Mutating a minibinder against an IPExxxVDY family protein

The target is an IPExxxVDY family protein, or possibly one domain of it.

Target sequence: MTILKLKLDQDQLVEDFFESSHLIGIASTARDYQLCWQINRHLHTNFRVNNSLEITLTKKNRSYHFPVLDFHEPTNAVVHYCYNNHCQAEFLLPELKQIHFLWMIKGDYYQQEDVKKIVEELRHVPQVQLVSLLDIREIRNKMNLIF

Starting binder sequence: NLSPAEAYAEELEQLAEMIPIMRGDRPGGPFTREEVRAALEDFGPPSIPITDEVIDILLRLLA

Computed backbone of the complex, before any changes:
């Protein structure tokens, strides 16, 4: 009973984290700050390194660190995160090895239609090779995005 | 088409725009020579030498 209740509580926490979230996959060989510089110029975003936020995964007694860039919209509660999906041949989401960066948009202000417009604009940003709007429900390792 | 001098100047301007992204959400203040040098070492383009003159140019662009 206690173990089952803890599992249900954890499942709810995962569901709550991704509530009103959209996830964009980006293939690019640029470094994260170079890609975010291009996105900031072309889409008028304000991505910056979040020095307080770094996702750590431990595999075979080695730690892998995945930096995050982010920004908060000034006029609403929406937050944007750009995750690195790769670190030293390891992956934050191993099921998406061709995706180098993950852009999460959290907050109720954006509808799927608005996110599709962002996806289309991203396809024209220099150094962006592939853009895909991802279905978070189909991502097995999405818990690795929680901080 | 950019001349070599114009291409060099454009590379420096792009570096100056990337350095604030790399600093991120750390508290502000004037950019330092150490920050600029670290960014140049991390970026590492052979077309941009890591010299006091280049660091001075980048600090002026960041001002």
């Amino acid at each position: 009973m206690t173990i089952l209740k803890l599992k249900l509580d954890q499942d709810q926490l995962v569901e709550d984290f991704f509530e009103s979230s959209h996830l964009i996959g980006i293939a690019s060989t640029a470094r994260d700050y170079q890609l975010c510089w291009q996105i900031n110029r072309h889409l008028h975003t304000n991505f910056r390194v979040n020095n307080s936020l770094e996702i750590t995964l431990t595999k075979k007694n080695r730690s892998y660190h995945f930096p995050v860039l982010d920004f908060h919209e000034p006029t609403n509660a929406v937050v944007h995160y750009c995750y690195n999906n790769h670190c030293q041949a390891e992956f934050l989401l191993p099921e998406l090895k061709q995706i180098h960066f993950l852009w999460m948009i959290k907050g109720d202000y954006y509808q799927q239609e608005d996110v599709k417009k962002i996806v289309e604009e991203l396809r024209h940003v220099p150094q962006v090779q592939l853009v895909s709007l991802l279905d978070i429900r189909e991502i097995r390792n999405k818990m690795n995005l929680i901080f | 088409n950019l001349s070599p001098a114009e291409a060099y100047a454009e590379e420096l301007e792009q570096l100056a725009e990337m350095i604030p992204i790399m600093r991120g959400d750390r508290p502000g203040g004037p950019f330092t020579r150490e920050e600029v040098r670290a960014a140049l070492e991390d970026f590492g383009p052979p077309s941009i030498p890591i010299t006091d003159e280049v660091i001075d140019i980048l600090l002026r662009l960041l001002a």

All structures and binding outcomes here are computed predictions, not measurements.

1. Problem: In what direction, if any, would the binder mutations Gly24→Ala + Phe43→Gly move binding? Solution: Sharply downward, by prediction. Binder Phe43 rests against target Tyr33 and Gln34, while Gly24, in a binder loop, only grazes target Arg48, Val49 and Asn51. The variant cannot be placed reliably on the target. Losing the aromatic ring may be costly, or the loop may need glycine's flexibility. The starting design remains the parent sequence, the best so far, on which the next round builds.

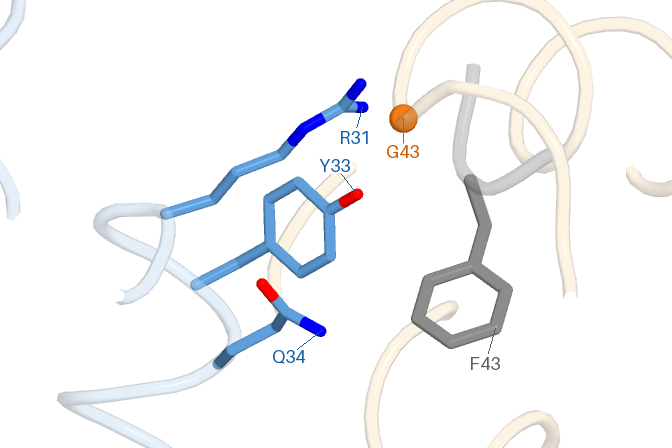
Binder Phe43→Gly, overlaid on the parent's pose near target Arg31, Tyr33 and Gln34, with old side chains in gray, new in orange and target residues in blue. In every panel, a dashed line is a polar contact in that particular model; some don't hold up in repeat predictions, and the text doesn't count them.

2. Problem: Is it true that Met18→Lys + Asp42→Glu would leave binding unaffected? Solution: No, predicted binding drops steeply, and the pair is discarded. Binder Met18 lies against target Tyr33, Gln34 and Trp37, while binder Asp42 forms a salt bridge with target Arg31 and a hydrogen bond with Tyr33. No convincing complex emerges afterward. Burying lysine's charge is a plausible cause, but this round cannot separate the two mutations.

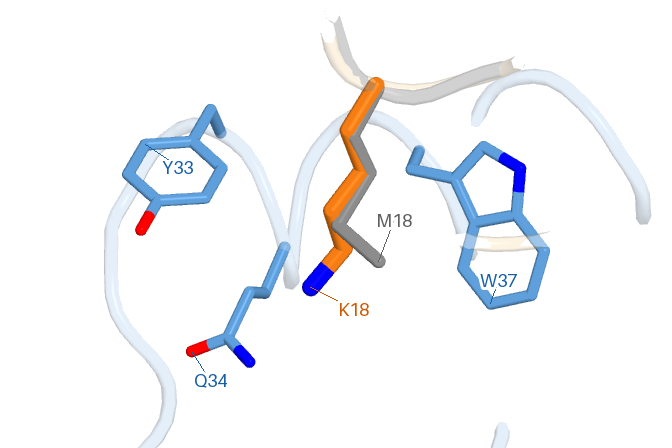
Binder Met18→Lys, overlaid on the parent's pose, with target Tyr33, Gln34 and Trp37.

3. Problem: After Ile21→Thr + Asp25→Thr, does binding go down? Solution: Yes, it is predicted to go down, so the parent sequence stays. Binder Ile21 nestles against target Tyr33 and Trp37, binder Asp25 hydrogen-bonds to target Asn51, and both pair their backbones with that of target Val49. The threonines' contacts are uncertain. This small, polar, branched residue may cover the rings poorly at 21 or reshape the loop at 25.

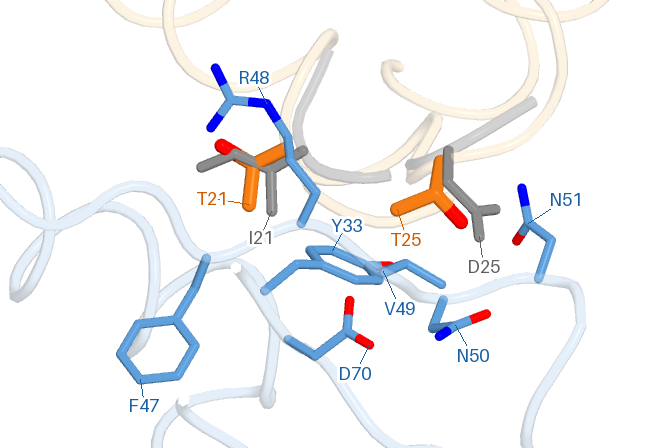
Binder Ile21→Thr + Asp25→Thr with target residues including Tyr33, Val49 and Asn51.

4. Problem: What is the expected effect of Ile21→Tyr? Solution: It is expected to diminish binding greatly, and is dropped. This mutation alone leaves the binder without a dependable position on the target. A bulky phenol ring probably cannot fit where isoleucine meets target Tyr33 and Trp37, and it may pry apart the backbone hydrogen bond to Val49.

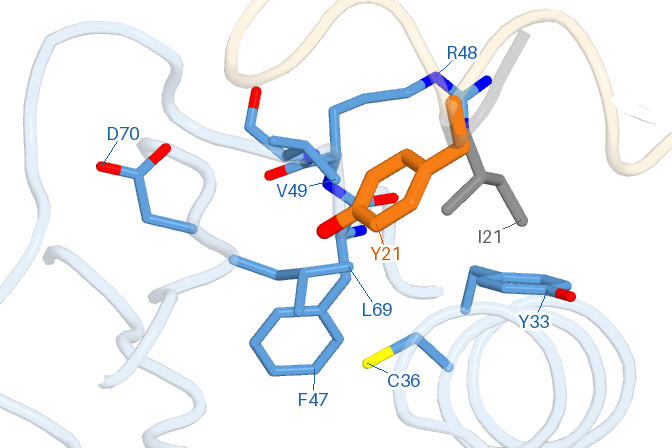
Binder Ile21→Tyr, overlaid on the parent's pose, with target residues including Tyr33, Cys36, Phe47 and Val49.

5. Problem: What does Met22→Gln + Asp25→Leu do to affinity? Solution: It lowers predicted affinity by a wide margin, and neither mutation is kept. Binder Met22 leans on target Tyr33, and binder Asp25 lies along target Val49, Asn50 and Asn51. The variant's placement is unclear. The pair puts a polar amide against an aromatic ring and a greasy side chain beside asparagines, and either mismatch could be responsible.

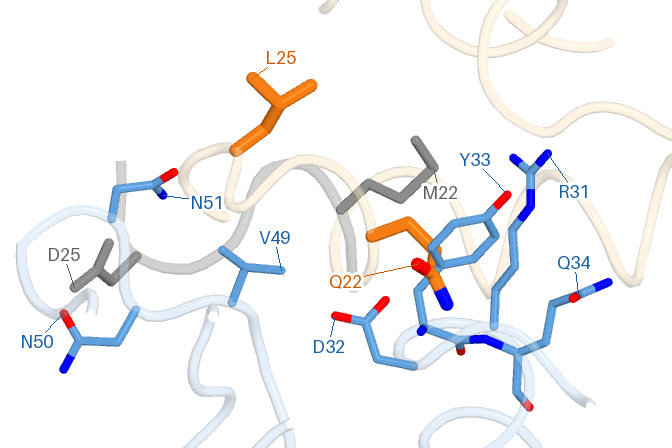
Binder Met22→Gln + Asp25→Leu, overlaid on the parent's pose, with target residues including Tyr33, Val49, Asn50 and Asn51.

6. Problem: Is the variant with only Met18→Lys a weaker or stronger partner? Solution: Much weaker, the prediction suggests, so the parent sequence stands. With no reliable complex again, lysine alone is enough to reproduce the loss in round 2. Methionine offers target Tyr33, Gln34 and Trp37 a flexible, nonpolar surface. Lysine has similar reach, but its charged tip would probably have to shed water there without compensation.

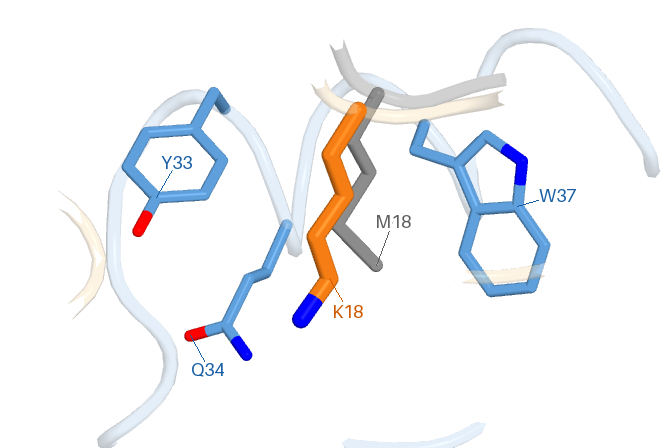
Binder Met18→Lys beside target Tyr33, Gln34 and Trp37, overlaid on the parent's pose.

7. Problem: Which way, if at all, would Arg23→Val + Asp42→Glu move binding? Solution: Upward, by prediction, and this variant becomes the parent sequence. Binder Val23 keeps the backbone hydrogen bond to target Asn51, while Glu42 only brushes target Arg31, giving up aspartate's bonds. Elsewhere, binder Ile21 now reaches target Cys36, and the backbone of Phe43 bonds to target Tyr33. Binder Asp25 leaves target Asn50 and holds Asn51 through its backbone instead of its side chain. A subtle reseating may explain the gain, though neither mutation can be credited alone.

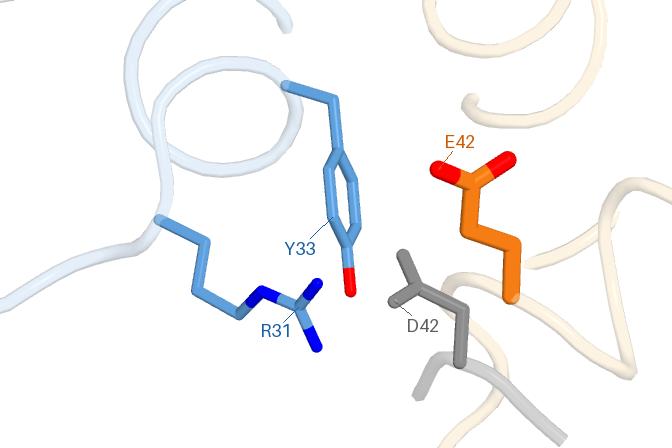
Binder Asp42→Glu with target Arg31 and Tyr33.

8. Problem: Would Gln14→Tyr + Phe43→Trp leave binding as it is? Solution: No, modelled binding falls a long way, and the pair is set aside. Binder Gln14 sits against target Trp37, and binder Phe43 against target Tyr33. The variant yields no trustworthy arrangement. Larger rings might seem to suit an aromatic surface, but one or both may crowd it.

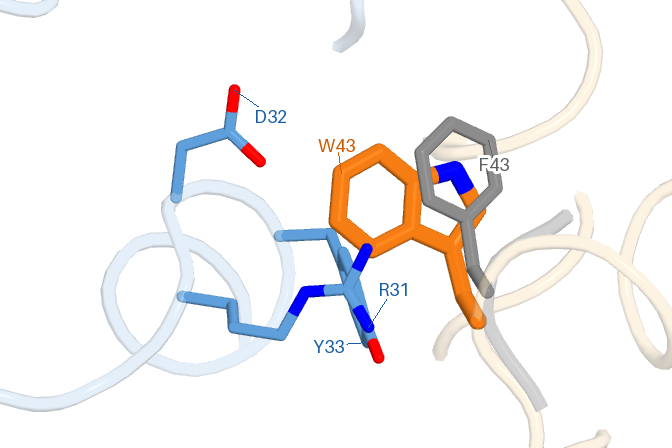
Binder Phe43→Trp, overlaid on the parent's pose, with target Arg31, Asp32 and Tyr33.

9. Problem: Does binding fall after Glu17→Asn + Ile21→Val? Solution: Yes, it is predicted to fall sharply, and the parent sequence is retained. Binder Glu17 hydrogen-bonds to target Trp37, and binder Ile21 fits among target Tyr33, Cys36 and Trp37. Both replacements are shorter, and their contacts cannot be assigned. Valine may leave a gap, while asparagine may miss the hydrogen bond or weaken the helix.

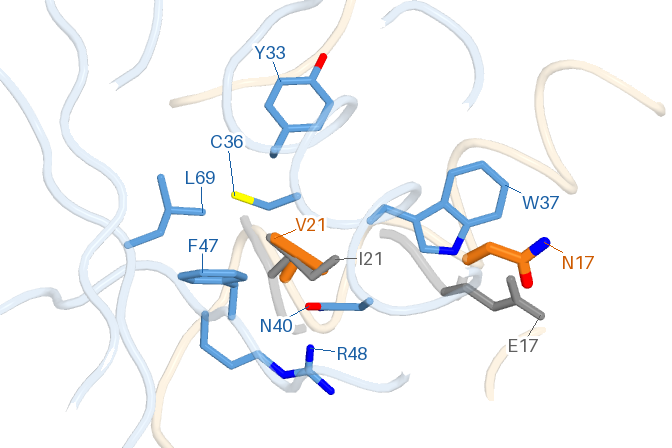
Binder Glu17→Asn + Ile21→Val with target residues including Tyr33, Cys36, Trp37 and Asn40.

10. Problem: Briefly, what effect should we expect from Pro20→Arg + Met22→Asp? Solution: The pair is expected to diminish binding severely, and is not adopted. Binder Pro20 scarcely meets target Arg48, whereas binder Met22 covers part of target Tyr33. The variant finds no well-defined seat. A short, charged aspartate seems a poor neighbor for that ring, although this round alone cannot exclude a cost from arginine.

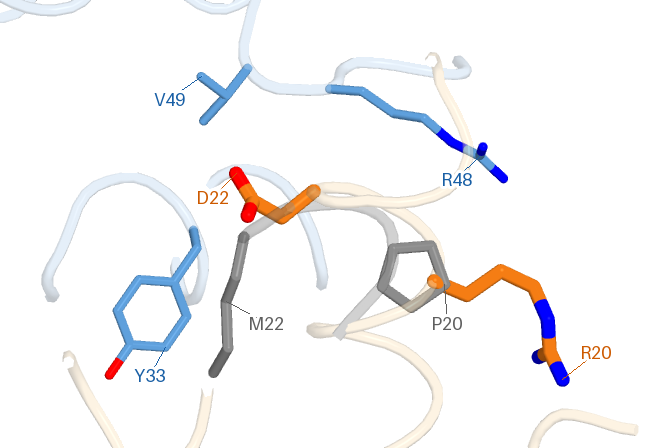
Binder Pro20→Arg + Met22→Asp, overlaid on the parent's pose, with target Tyr33, Arg48 and Val49.

11. Problem: Can you say what Asp25→Ser does to affinity? Solution: It greatly lowers computed affinity, so aspartate stays. Binder Asp25 bonds through its backbone to target Val49 and Asn51, and lies near the like-charged target Asp70. Serine could in principle keep those bonds and relieve the repulsion, yet the complex becomes uncertain. The contacts do not explain this; perhaps aspartate helps shape the binder's loop.

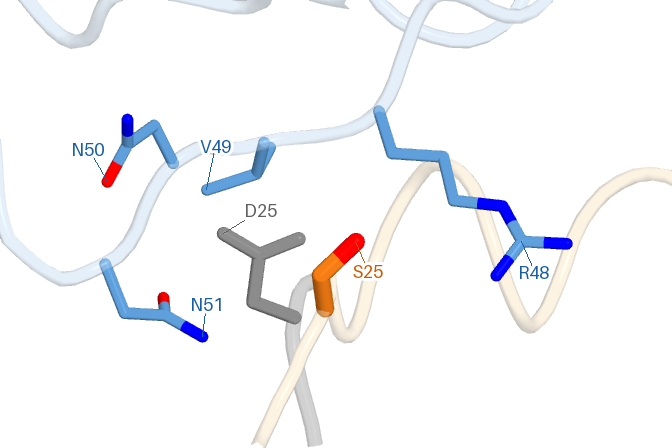
Binder Asp25→Ser with target Arg48, Val49, Asn50 and Asn51.

12. Problem: Does Met18→Asp + Phe43→Trp make a weaker or stronger partner? Solution: A far weaker one, as modelled, and it is discarded. Binder Met18 and Phe43 both touch target Tyr33, with Met18 also spanning Gln34 and Trp37. No credible binding geometry remains. A charge at 18 recalls round 6, and tryptophan at 43 recalls round 8, but their separate costs here are unknown.

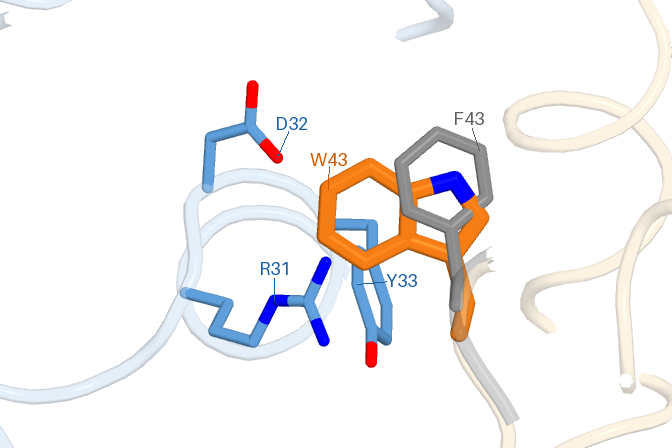
Binder Phe43→Trp beside target Arg31, Asp32 and Tyr33, overlaid on the parent's pose.

13. Problem: In what direction, if any, would Glu17→Gln + Asp25→Ile shift binding? Solution: Far downward in the prediction, leaving the parent sequence unchanged. Binder Glu17 bonds to target Trp37, and binder Asp25 to target Val49 and Asn51; the new contacts are unresolved. Round 11 makes the loss of aspartate the likelier cause, though glutamine may contribute.

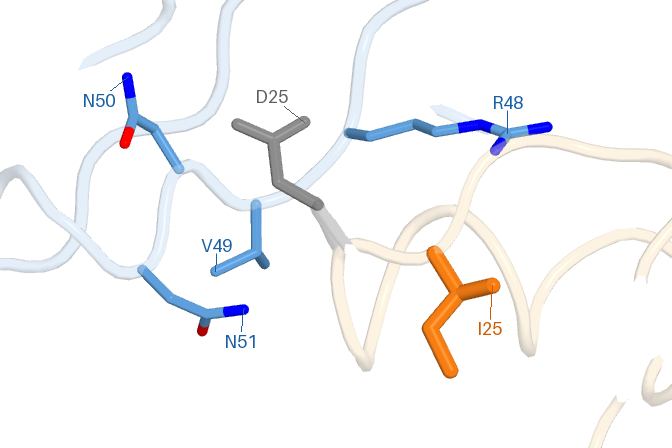
Binder Asp25→Ile, overlaid on the parent's pose, with target Arg48, Val49, Asn50 and Asn51.

14. Problem: Is it true that Pro20→Arg alone would leave binding unaffected? Solution: No, predicted binding rises, and Arg20 joins the parent sequence. It lies against target Arg48, which proline hardly reaches, despite their like charges. Binder Glu17 loses its hydrogen bond to target Trp37, and the backbone bond to target Tyr33 passes from binder Phe43 to Glu42. Added contact, or a helix relieved of proline, may outweigh the repulsion. This points to Met22→Asp as the liability in round 10.

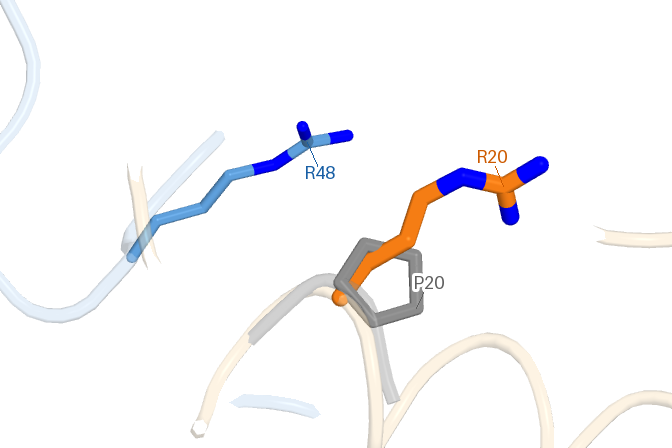
Binder Pro20→Arg with target Arg48.

15. Problem: After Met22→Tyr, does binding go down? Solution: No, it is predicted to go up, and tyrosine is carried forward. Like methionine, binder Tyr22 rests on target Tyr33. Binder Glu42 trades its backbone bond to that residue for side-by-side contact, while binder Met18 slips off it. Two aromatic rings may simply fit together better, preserving a broad nonpolar surface that glutamine and aspartate lack.

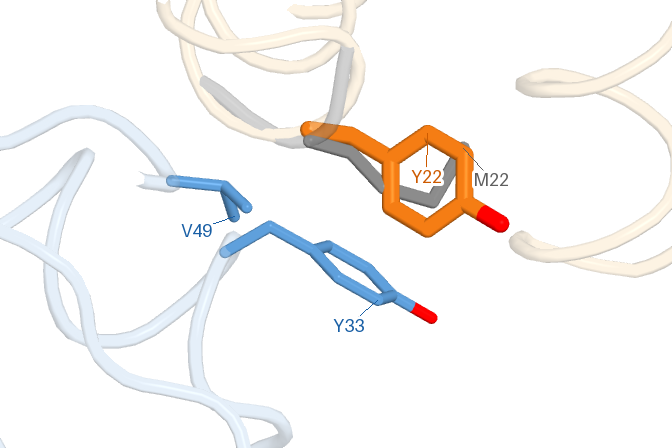
Binder Met22→Tyr with target Tyr33 and Val49.

16. Problem: In short, what is the expected effect of Glu17→Asp + Gly44→Glu? Solution: It is expected to enhance binding, and both mutations are kept. Binder Asp17 stays against target Trp37 and restores the hydrogen bond. Where glycine has no steady contact, binder Glu44 lies against target Arg31 and bonds through its backbone to Tyr33. Binder Met18 regains target Tyr33, and binder Arg20's charge is no longer close to target Arg48. Binder Glu42, however, loses its Tyr33 contact and a salt bridge that it makes to target Arg31 in the parent sequence. Either mutation, or both, could supply the gain.

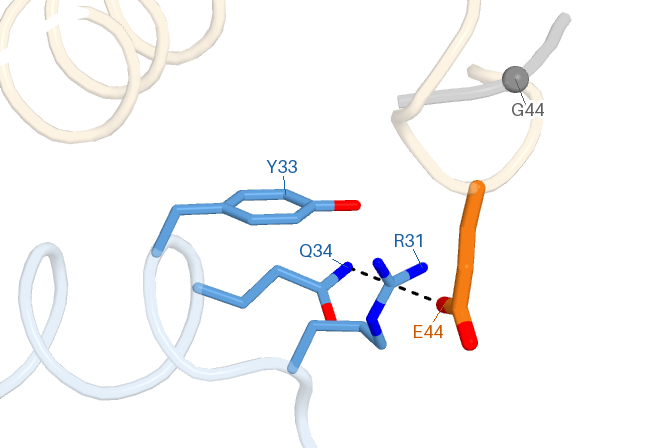
Binder Gly44→Glu with target Arg31, Tyr33 and Gln34.

The best design comes from round 16 and carries Glu17→Asp + Pro20→Arg + Met22→Tyr + Arg23→Val + Asp42→Glu + Gly44→Glu. It is predicted to bind far better than the start, with a confidently modelled interface.

Final binder sequence: NLSPAEAYAEELEQLADMIRIYVGDRPGGPFTREEVRAALEEFEPPSIPITDEVIDILLRLLA

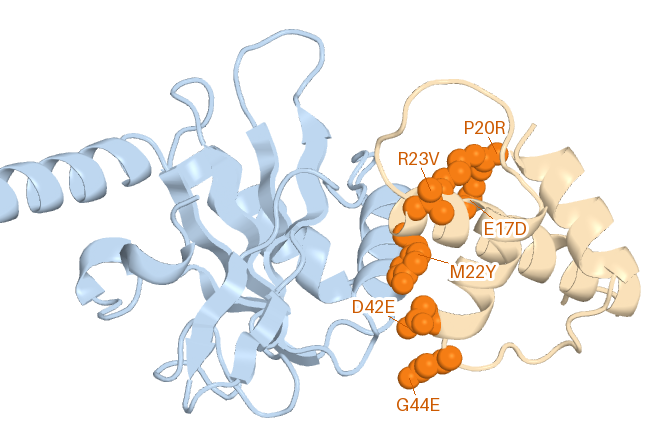
The whole final complex, with the target in pale blue, the binder in pale orange and side chains that differ from the start as orange spheres.

What does this target want from a binder? The predictions favor close, largely nonpolar coverage of target Tyr33 and Trp37: methionine at binder position 18, isoleucine at 21 and tyrosine at 22, flanked by Gln14 and Phe43. Around that core, they favor a hydrogen-bonding acid at 17 for target Trp37, and backbone bonds from binder positions 21, 23 and 25 to target Val49 and Asn51, with aspartate retained at 25. Arginine is preferred to proline at 20. Glutamates at 42 and 44 meet target Arg31, although neither is tested alone.

The predictions argue most directly against lysine at binder position 18, tyrosine at 21 and serine at 25. Paired mutations also caution against aspartate at 22 and, less certainly, against shrinking Ile21 or replacing Phe43 with glycine or tryptophan.